Substitutions in a minibinder against a MarR family regulator

The target is a MarR family DNA-binding transcriptional regulator from Cryptosporangium, or possibly one domain of it.

Target sequence: MTDERPIGYWVKSVDRLLEEVFERALTERRIARRHWQTMNVLAAGPRTVAEIAEQLTPFLGADTISAPEVLADLRELGWIAVPDGRYALTEDGQSALESLRAEVLGLRRQATDGVSDEDYRTTVATLRRMSENLHTVG

Starting binder sequence: MSEDVRKLRRLIERLRRVRPSLSPEQRRLLDAMYEAFQRRPGRLIPEDLFALFAEFLRNSFGISEEEARRIWREA

All structures and outcomes here are computed predictions rather than measurements, and real binding may differ.

Round 1. The starting binder is the incumbent, the design to beat. How does it respond to p.Arg39His in helix 2 and p.Leu52Ile in helix 3?

Prediction: The pair is expected to hurt and is dropped. Histidine largely gives up a positive charge, and isoleucine moves a branch closer to the backbone. Neither design is placed reliably on the target, so contacts cannot explain the result.

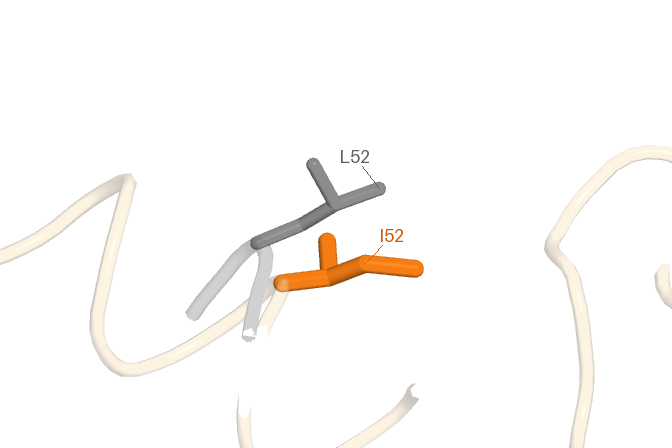
Binder p.Leu52Ile, with the old binder overlaid on the new pose, the old side chain gray and the new one orange; target residues, otherwise blue, are too distant to draw. Dashes in these pictures mark polar contacts in a single prediction; the description keeps to bonds found in a majority of the models.

Round 2. What follows from binder substitutions p.Arg28Lys in helix 2, p.Arg43Glu in the loop after it, and p.Ala51Arg in helix 3?

Prediction: Predicted affinity decreases, and the incumbent stays. The set swaps one basic residue for another, reverses a loop charge and replaces a methyl group with a long cation. Without a dependable pose, none can be singled out.

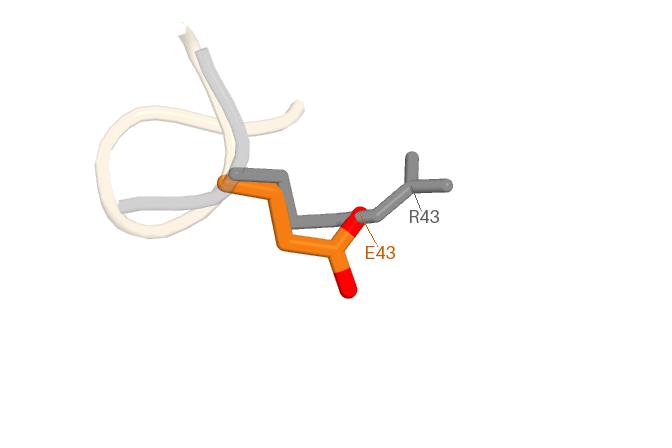
Binder p.Arg43Glu in an overlay, with no target residue near enough to draw.

Round 3. Do p.Leu29Val in binder helix 2 and p.Leu52Phe in helix 3 make a difference?

Prediction: Predicted affinity is about the same, so neither is kept. One hydrophobic side chain shrinks and the other becomes aromatic, while the binder's placement remains uncertain.

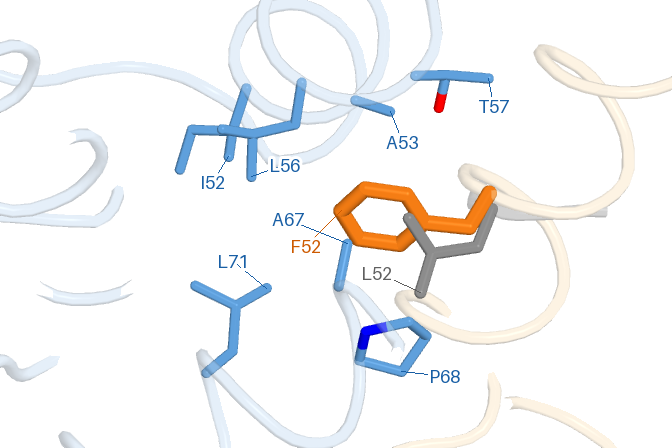
Binder p.Leu52Phe in an overlay, near target Ile52, Leu56, Pro68 and Leu71.

Round 4. What does p.Asp48Leu, in binder helix 3, do alone?

Prediction: It is expected to hurt and is discarded. A short acidic side chain becomes hydrophobic. The carboxylate may have some value here, though there are no trustworthy contacts to confirm that.

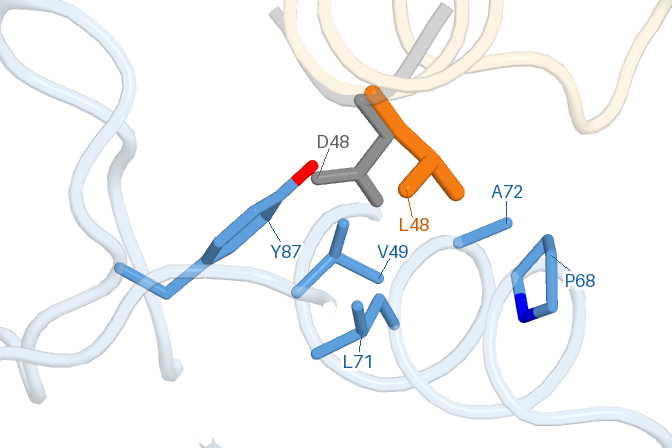
Binder p.Asp48Leu in an overlay, near target Val49, Pro68, Leu71, Ala72 and Tyr87.

Round 5. Suppose binder helix 3 takes both p.Leu52Tyr and p.Glu55Met. How does the design fare?

Prediction: There is little change in predicted affinity, and the incumbent stands. Adding a phenol ring and exchanging an acid for a flexible nonpolar chain still yields no well-defined complex.

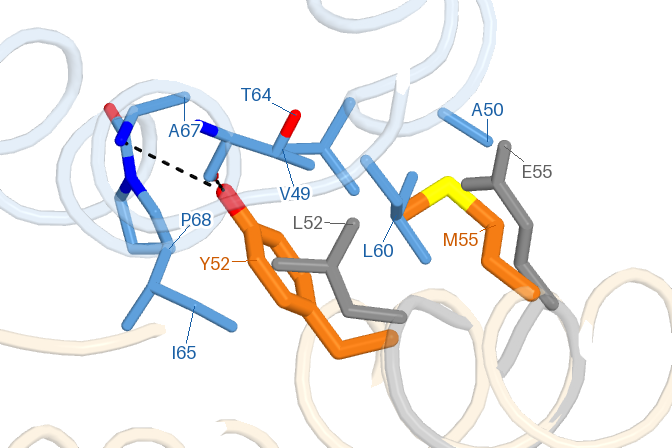
Binder p.Leu52Tyr and p.Glu55Met, near target Val49, Leu60, Ile65 and Pro68.

Round 6. What about p.Arg43Glu and p.Ile45Val in the binder loop, with p.Leu52Gly in helix 3?

Prediction: Together they decrease predicted affinity and are set aside. Glycine tends to destabilize helices, but the loop's charge reversal or its smaller hydrophobic residue could also be responsible. The modelled placement is too doubtful to decide.

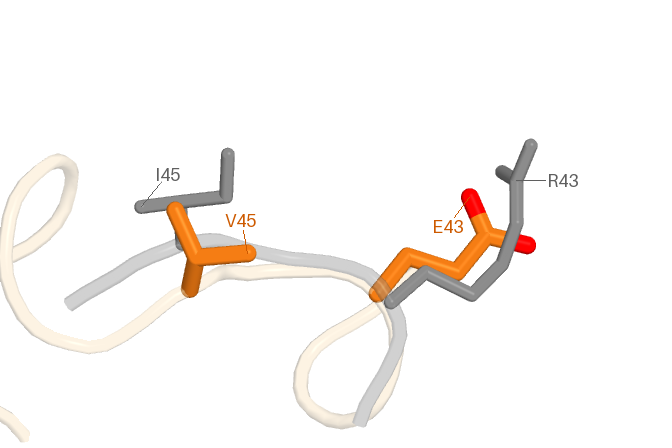
Binder p.Arg43Glu and p.Ile45Val in an overlay, with no target residue in drawing range.

Round 7. How does p.Arg43Ile in the binder loop combine with p.Asp48Leu in helix 3?

Prediction: The combination is expected to hurt and is not adopted. Both charged side chains become hydrophobic, and no reliable pose emerges. Since p.Asp48Leu is unfavorable alone, this says little about position 43.

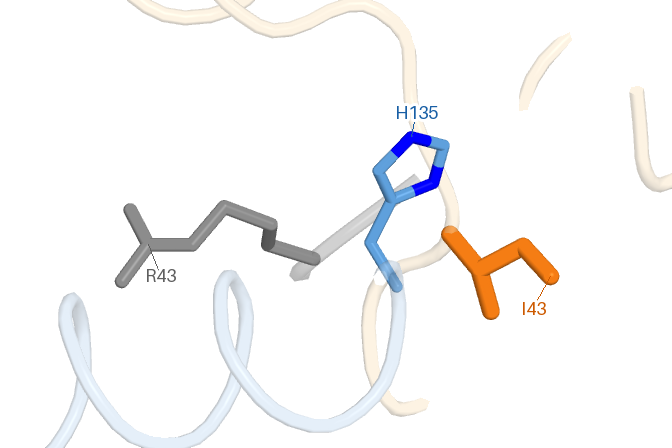
Binder p.Arg43Ile in an overlay, near target His135.

Round 8. What is the effect of p.Leu29Val in binder helix 2 plus p.Leu44Met in the loop?

Prediction: Predicted affinity decreases, leaving the incumbent in place. Both substitutions alter shape while staying nonpolar. With the docking unresolved, no contact accounts for the loss.

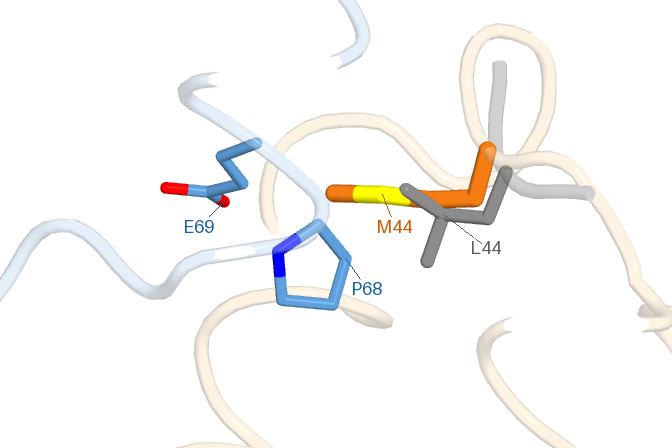
Binder p.Leu44Met, near target Pro68 and Glu69.

Round 9. What happens when the binder loop receives only p.Arg43Ile?

Prediction: This substitution decreases predicted affinity, so Arg43 stays. The position may prefer arginine's charge or reach to a branched hydrocarbon, although neither design has a pose firm enough to show why.

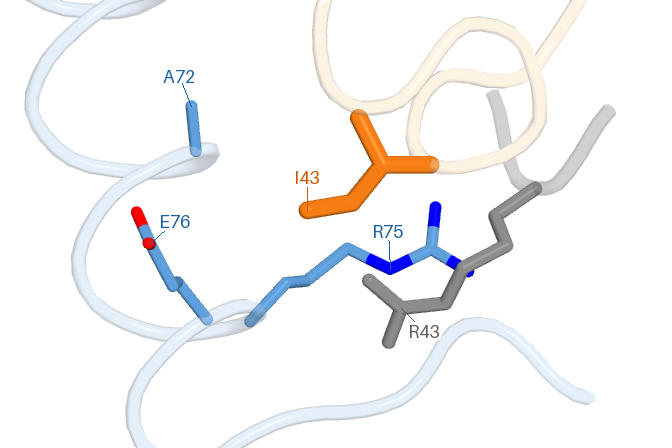
Binder p.Arg43Ile in an overlay, near target Ala72, Arg75 and Glu76.

Round 10. What does p.Asp48Glu, in binder helix 3, do alone?

Prediction: Predicted affinity increases greatly, and the variant becomes the incumbent. Where the Asp48 design has no dependable placement, this one settles onto the target. Binder Glu48 lies against target Pro68 and Tyr87, forms a salt bridge with target Arg75 and hydrogen-bonds to Tyr87.

The charge is unchanged, so the likely explanation is reach: an extra methylene lets the carboxylate meet its polar partners while the carbon chain packs beside them. That also fits round 4, since leucine offers carbon but no carboxylate.

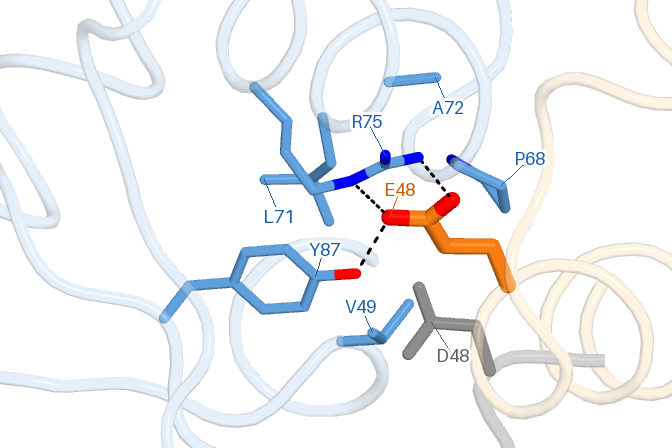
Binder p.Asp48Glu, near target Pro68, Leu71, Ala72, Arg75 and Tyr87.

Round 11. With Glu48 carried forward, how do p.Val5Ala in binder helix 1 and p.Glu55Phe in helix 3 fare?

Prediction: Predicted affinity holds roughly level, and the pair is not kept. Binder position 5 has no consistent target contact in either form. Binder Glu55 only grazes target Ser66, Ala67 and Pro68, whereas Phe55 packs against target Val49, Ala53, Thr64, Ile65 and Pro68.

The pose also shifts. Binder Arg40 moves its salt bridge from target Glu69 to Glu76, and binder Arg43 stops packing against Glu76. These rearrangements may offset whatever the ring gains.

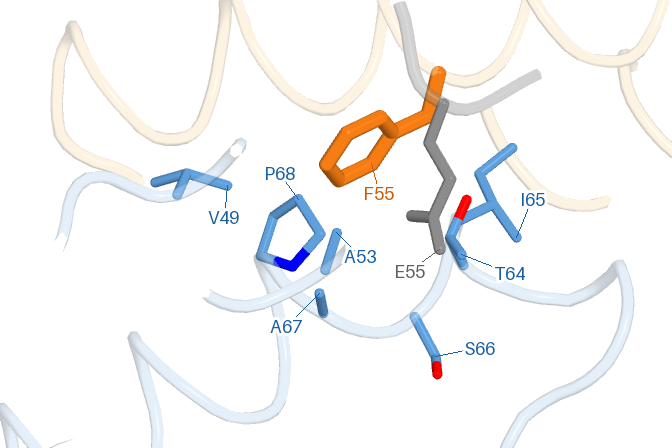
Binder p.Glu55Phe, near target Val49, Ala53, Thr64, Ile65 and Pro68.

Round 12. What comes of p.Leu29Tyr and p.Ala32Arg in binder helix 2, together with p.Glu47Gln in helix 3?

Prediction: The set is expected to help, and all three enter the incumbent. Binder Leu29 and Ala32 have no lasting contact with the target, but their longer replacements reach it. Tyr29 rests on target Gly61 and Ala62, while Arg32 packs against Ala62 and forms a salt bridge with target Glu69. Binder Gln47 brushes target Val82 and Gly85, as the glutamate does, and now also Val49 and Tyr87.

Elsewhere, binder Arg40 trades salt bridges with target Glu69 and Asp73 for a bridge to Glu76, and binder Arg43 loses its packing against Glu76. The added reach of helix 2 is a plausible cause of the gain, but no substitution is tested alone.

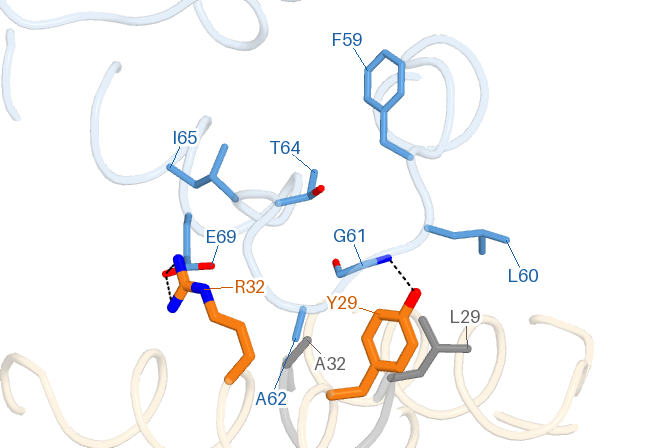
Binder p.Ala32Arg and p.Leu29Tyr, near target Gly61, Ala62, Thr64 and Glu69.

Round 13. How does this incumbent respond to p.Glu48Val and p.Glu55Tyr, both in helix 3?

Prediction: Predicted affinity decreases sharply, and both are rejected. In the incumbent, Glu48 engages target Pro68, Arg75 and Tyr87, and Glu55 rests against target Ser66. The variant cannot be placed reliably. Valine can make neither the salt bridge nor the hydrogen bond of Glu48, which is the likely cause, though the tyrosine may contribute.

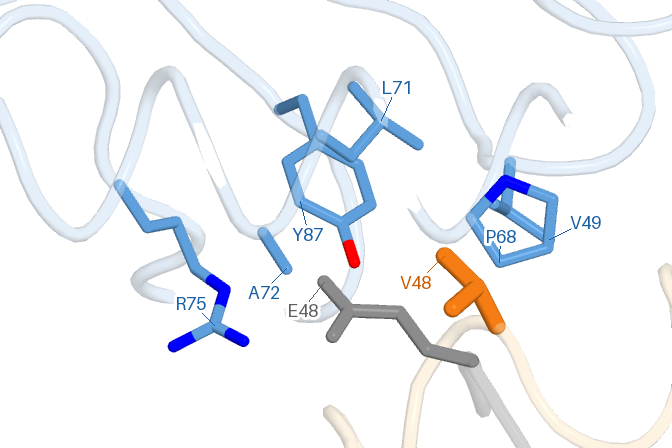
Binder p.Glu48Val, overlaid on the earlier pose near target Pro68, Arg75 and Tyr87.

Round 14. What results from p.Arg27Gln in binder helix 2 and p.Leu44Phe in the loop?

Prediction: The pair increases predicted affinity and is carried forward. Binder position 27 makes no persistent contact before or after. Binder Leu44 only skims target Pro68, Ala72 and Arg75, whereas Phe44 packs against Pro68, Glu69 and Ala72. Binder Gln47 also gains packing with target Val49, while binder Ile45 loses it with target Arg75.

A broad ring probably covers this stretch of target helix, with its compact proline and alanine, better than leucine can. An indirect effect of Gln27 cannot be excluded.

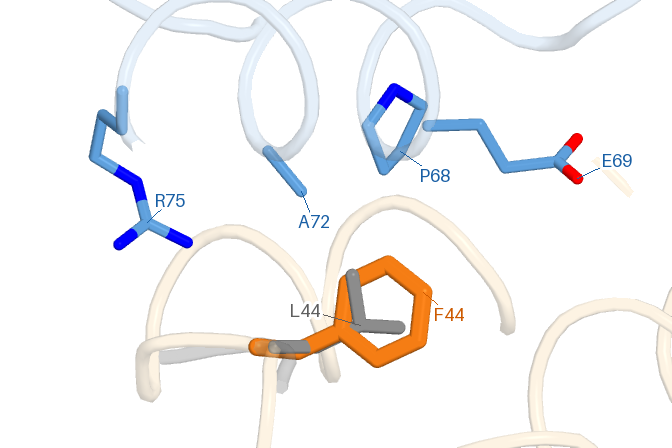
Binder p.Leu44Phe, near target Pro68, Glu69, Ala72 and Arg75.

Round 15. What if p.Phe44Leu in the binder loop accompanies p.Glu48Met in helix 3?

Prediction: This is expected to hurt badly, so the incumbent remains. The variant has no trustworthy pose. It gives up both the ring over target Pro68, Glu69 and Ala72 and the carboxylate facing target Arg75 and Tyr87. Methionine has length but no charge, and earlier designs dock with Leu44, so losing Glu48 is probably the larger problem.

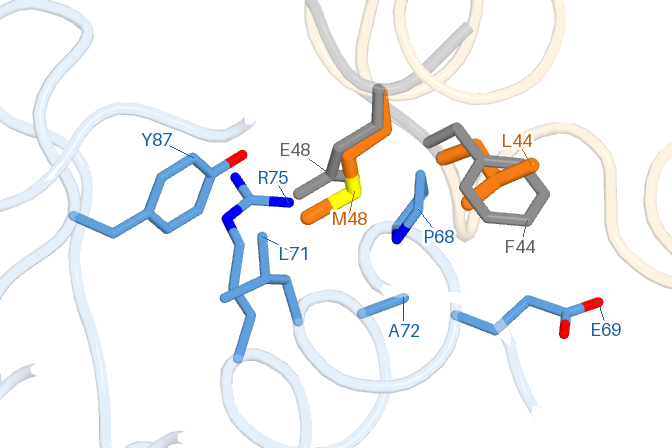
Binder p.Glu48Met and p.Phe44Leu, near target Pro68, Glu69, Ala72, Arg75 and Tyr87.

Round 16. Where do p.Arg43His in the binder loop and p.Gln47Ile in helix 3 take the design?

Prediction: A large decrease in predicted affinity rules them out. The incumbent's Arg43 packs against target Ala72, forms salt bridges with Asp73 and Glu76, and makes a backbone hydrogen bond to Arg75. Its Gln47 lies against target Val49 and Tyr87 and hydrogen-bonds to the backbone of Gly85.

With the substitutions, placement becomes uncertain. Histidine is shorter than arginine and mostly neutral, and isoleucine's side chain cannot hydrogen-bond, so either change could be responsible.

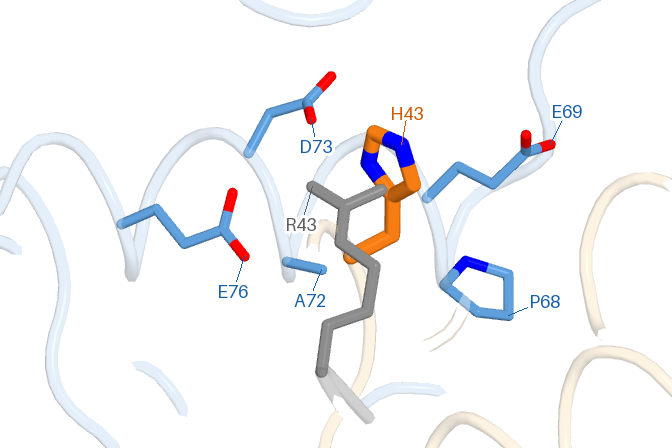
Binder p.Arg43His, overlaid on the earlier pose near target Ala72, Asp73 and Glu76.

Round 17. What is the effect of p.Ala36Tyr in binder helix 2 with p.Ile45Glu in the loop?

Prediction: Predicted affinity decreases steeply, and neither is retained. Binder Tyr36 keeps alanine's packing against target Glu69 and adds hydrogen bonds to that residue's backbone and to target Asp73. Binder Glu45 keeps isoleucine's contact with target Val82 and adds packing and a salt bridge with Arg75. Binder Leu52 gains packing against target Glu69, but binder Phe44 loses its own there, and binder Gln47 no longer packs against target Tyr87.

These contacts do not readily explain so large a loss. Perhaps tyrosine crowds the interface, or Glu45 competes with binder Glu48 for target Arg75.

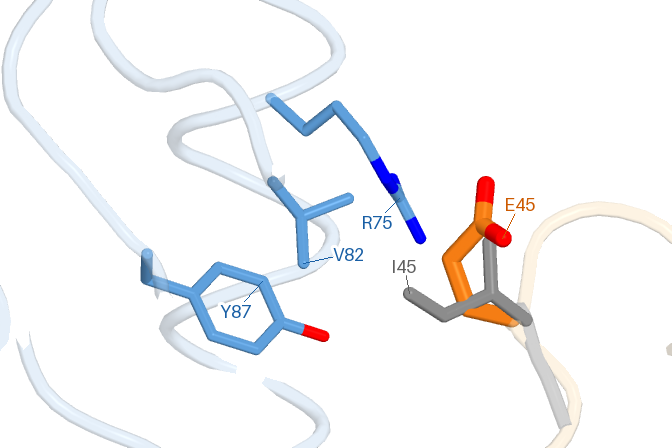
Binder p.Ile45Glu, near target Arg75, Val82 and Tyr87.

Round 18. How do p.Arg40Lys in the binder loop and p.Glu48Leu and p.Glu55Ala in helix 3 act together?

Prediction: They are expected to hurt severely and are discarded. The binder adopts a different pose, in which Leu48 merely grazes target Ser131 and the links from position 48 to target Pro68, Arg75 and Tyr87 are gone. Binder Arg40's salt bridge to target Glu76 disappears, as does binder Glu55's light contact with target Ser66, Ala67 and Pro68, and neither replacement finds a steady partner. The missing Glu48 carboxylate is again the leading suspect, though it is not isolated.

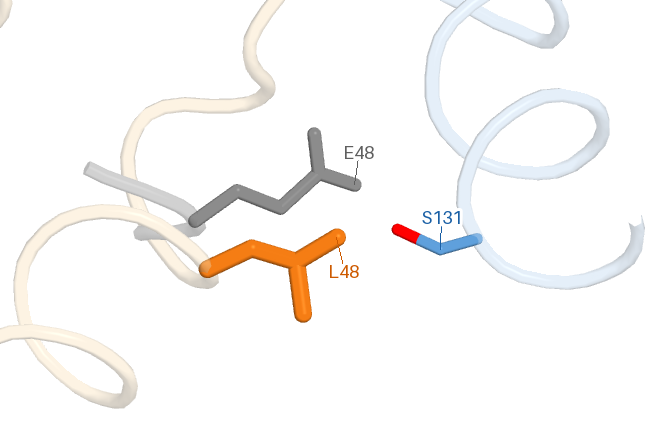
Binder p.Glu48Leu in an overlay, near target Ser131.

Round 19. What follows from p.Ile45Ala in the binder loop with p.Glu48Ala and p.Glu55Ala in helix 3?

Prediction: Predicted affinity decreases greatly, and the incumbent is unchanged. No well-defined complex remains. Alanine is probably too short to replace binder Ile45 against target Val82, and it cannot reproduce the polar bonds of Glu48. Binder Glu55 has only glancing contacts to lose, but the three effects cannot be separated.

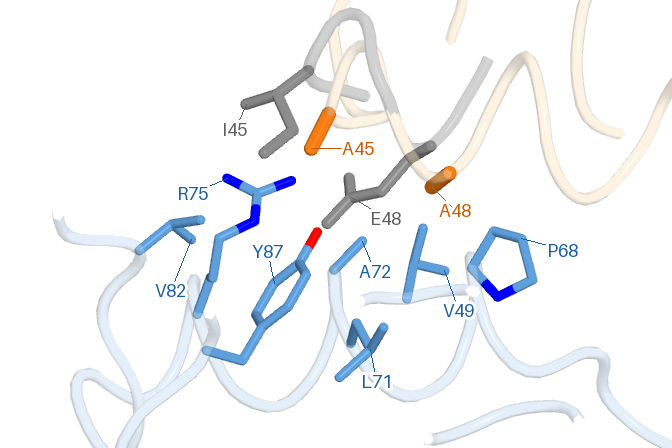
Binder p.Glu48Ala and p.Ile45Ala, overlaid on the earlier pose near target Pro68, Arg75, Val82 and Tyr87.

The best design overall is the incumbent from round 14, carrying p.Arg27Gln, p.Leu29Tyr, p.Ala32Arg, p.Leu44Phe, p.Glu47Gln and p.Asp48Glu. Its predicted affinity is far above that of the starting binder, and its interface is modelled with confidence.

Final binder sequence: MSEDVRKLRRLIERLRRVRPSLSPEQQRYLDRMYEAFQRRPGRFIPQELFALFAEFLRNSFGISEEEARRIWREA

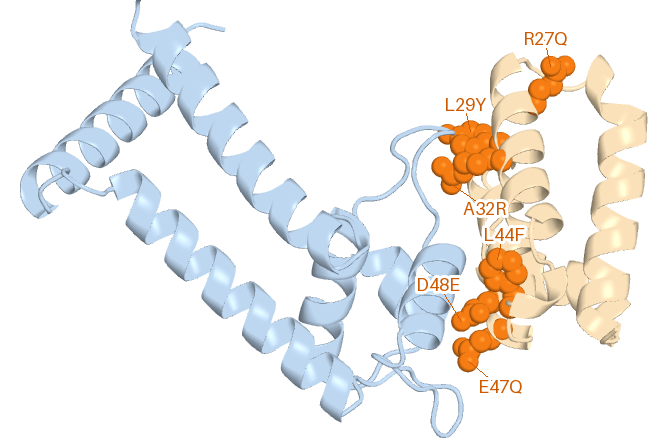
The whole final complex, with the target pale blue, the binder pale orange and side chains that differ from the start as orange spheres.

Against this target, the predictions most clearly favor glutamate at binder position 48, an acid long enough to reach target Arg75 and Tyr87 while lying against Pro68. Around it, they favor an aromatic ring at binder position 44 over target Pro68, Glu69 and Ala72, and arginines at binder positions 40 and 43 facing the acidic patch of target Asp73 and Glu76. Glutamine at binder position 47 appears to suit the backbone of target Gly85, and Tyr29 and Arg32 accompany a gain, with Arg32 finally hydrogen-bonding to the backbone of target Ala62. Nonpolar packing completes the interface: binder Ala36, Ile45, Ala51 and Leu52 meet target Glu69, Val82, Val49 and Pro68, respectively. Only positions 43 and 48 are tested singly, so the other preferences are less certain.

The predictions disfavor shortening or neutralizing binder Glu48, replacing Arg43, and combining a bulky residue at position 36 with an acid at 45. They also favor preserving this central arrangement over simply adding contacts, since the design with extra packing at binder position 55 does no better, and the one with extra polar bonds at 36 and 45 does far worse.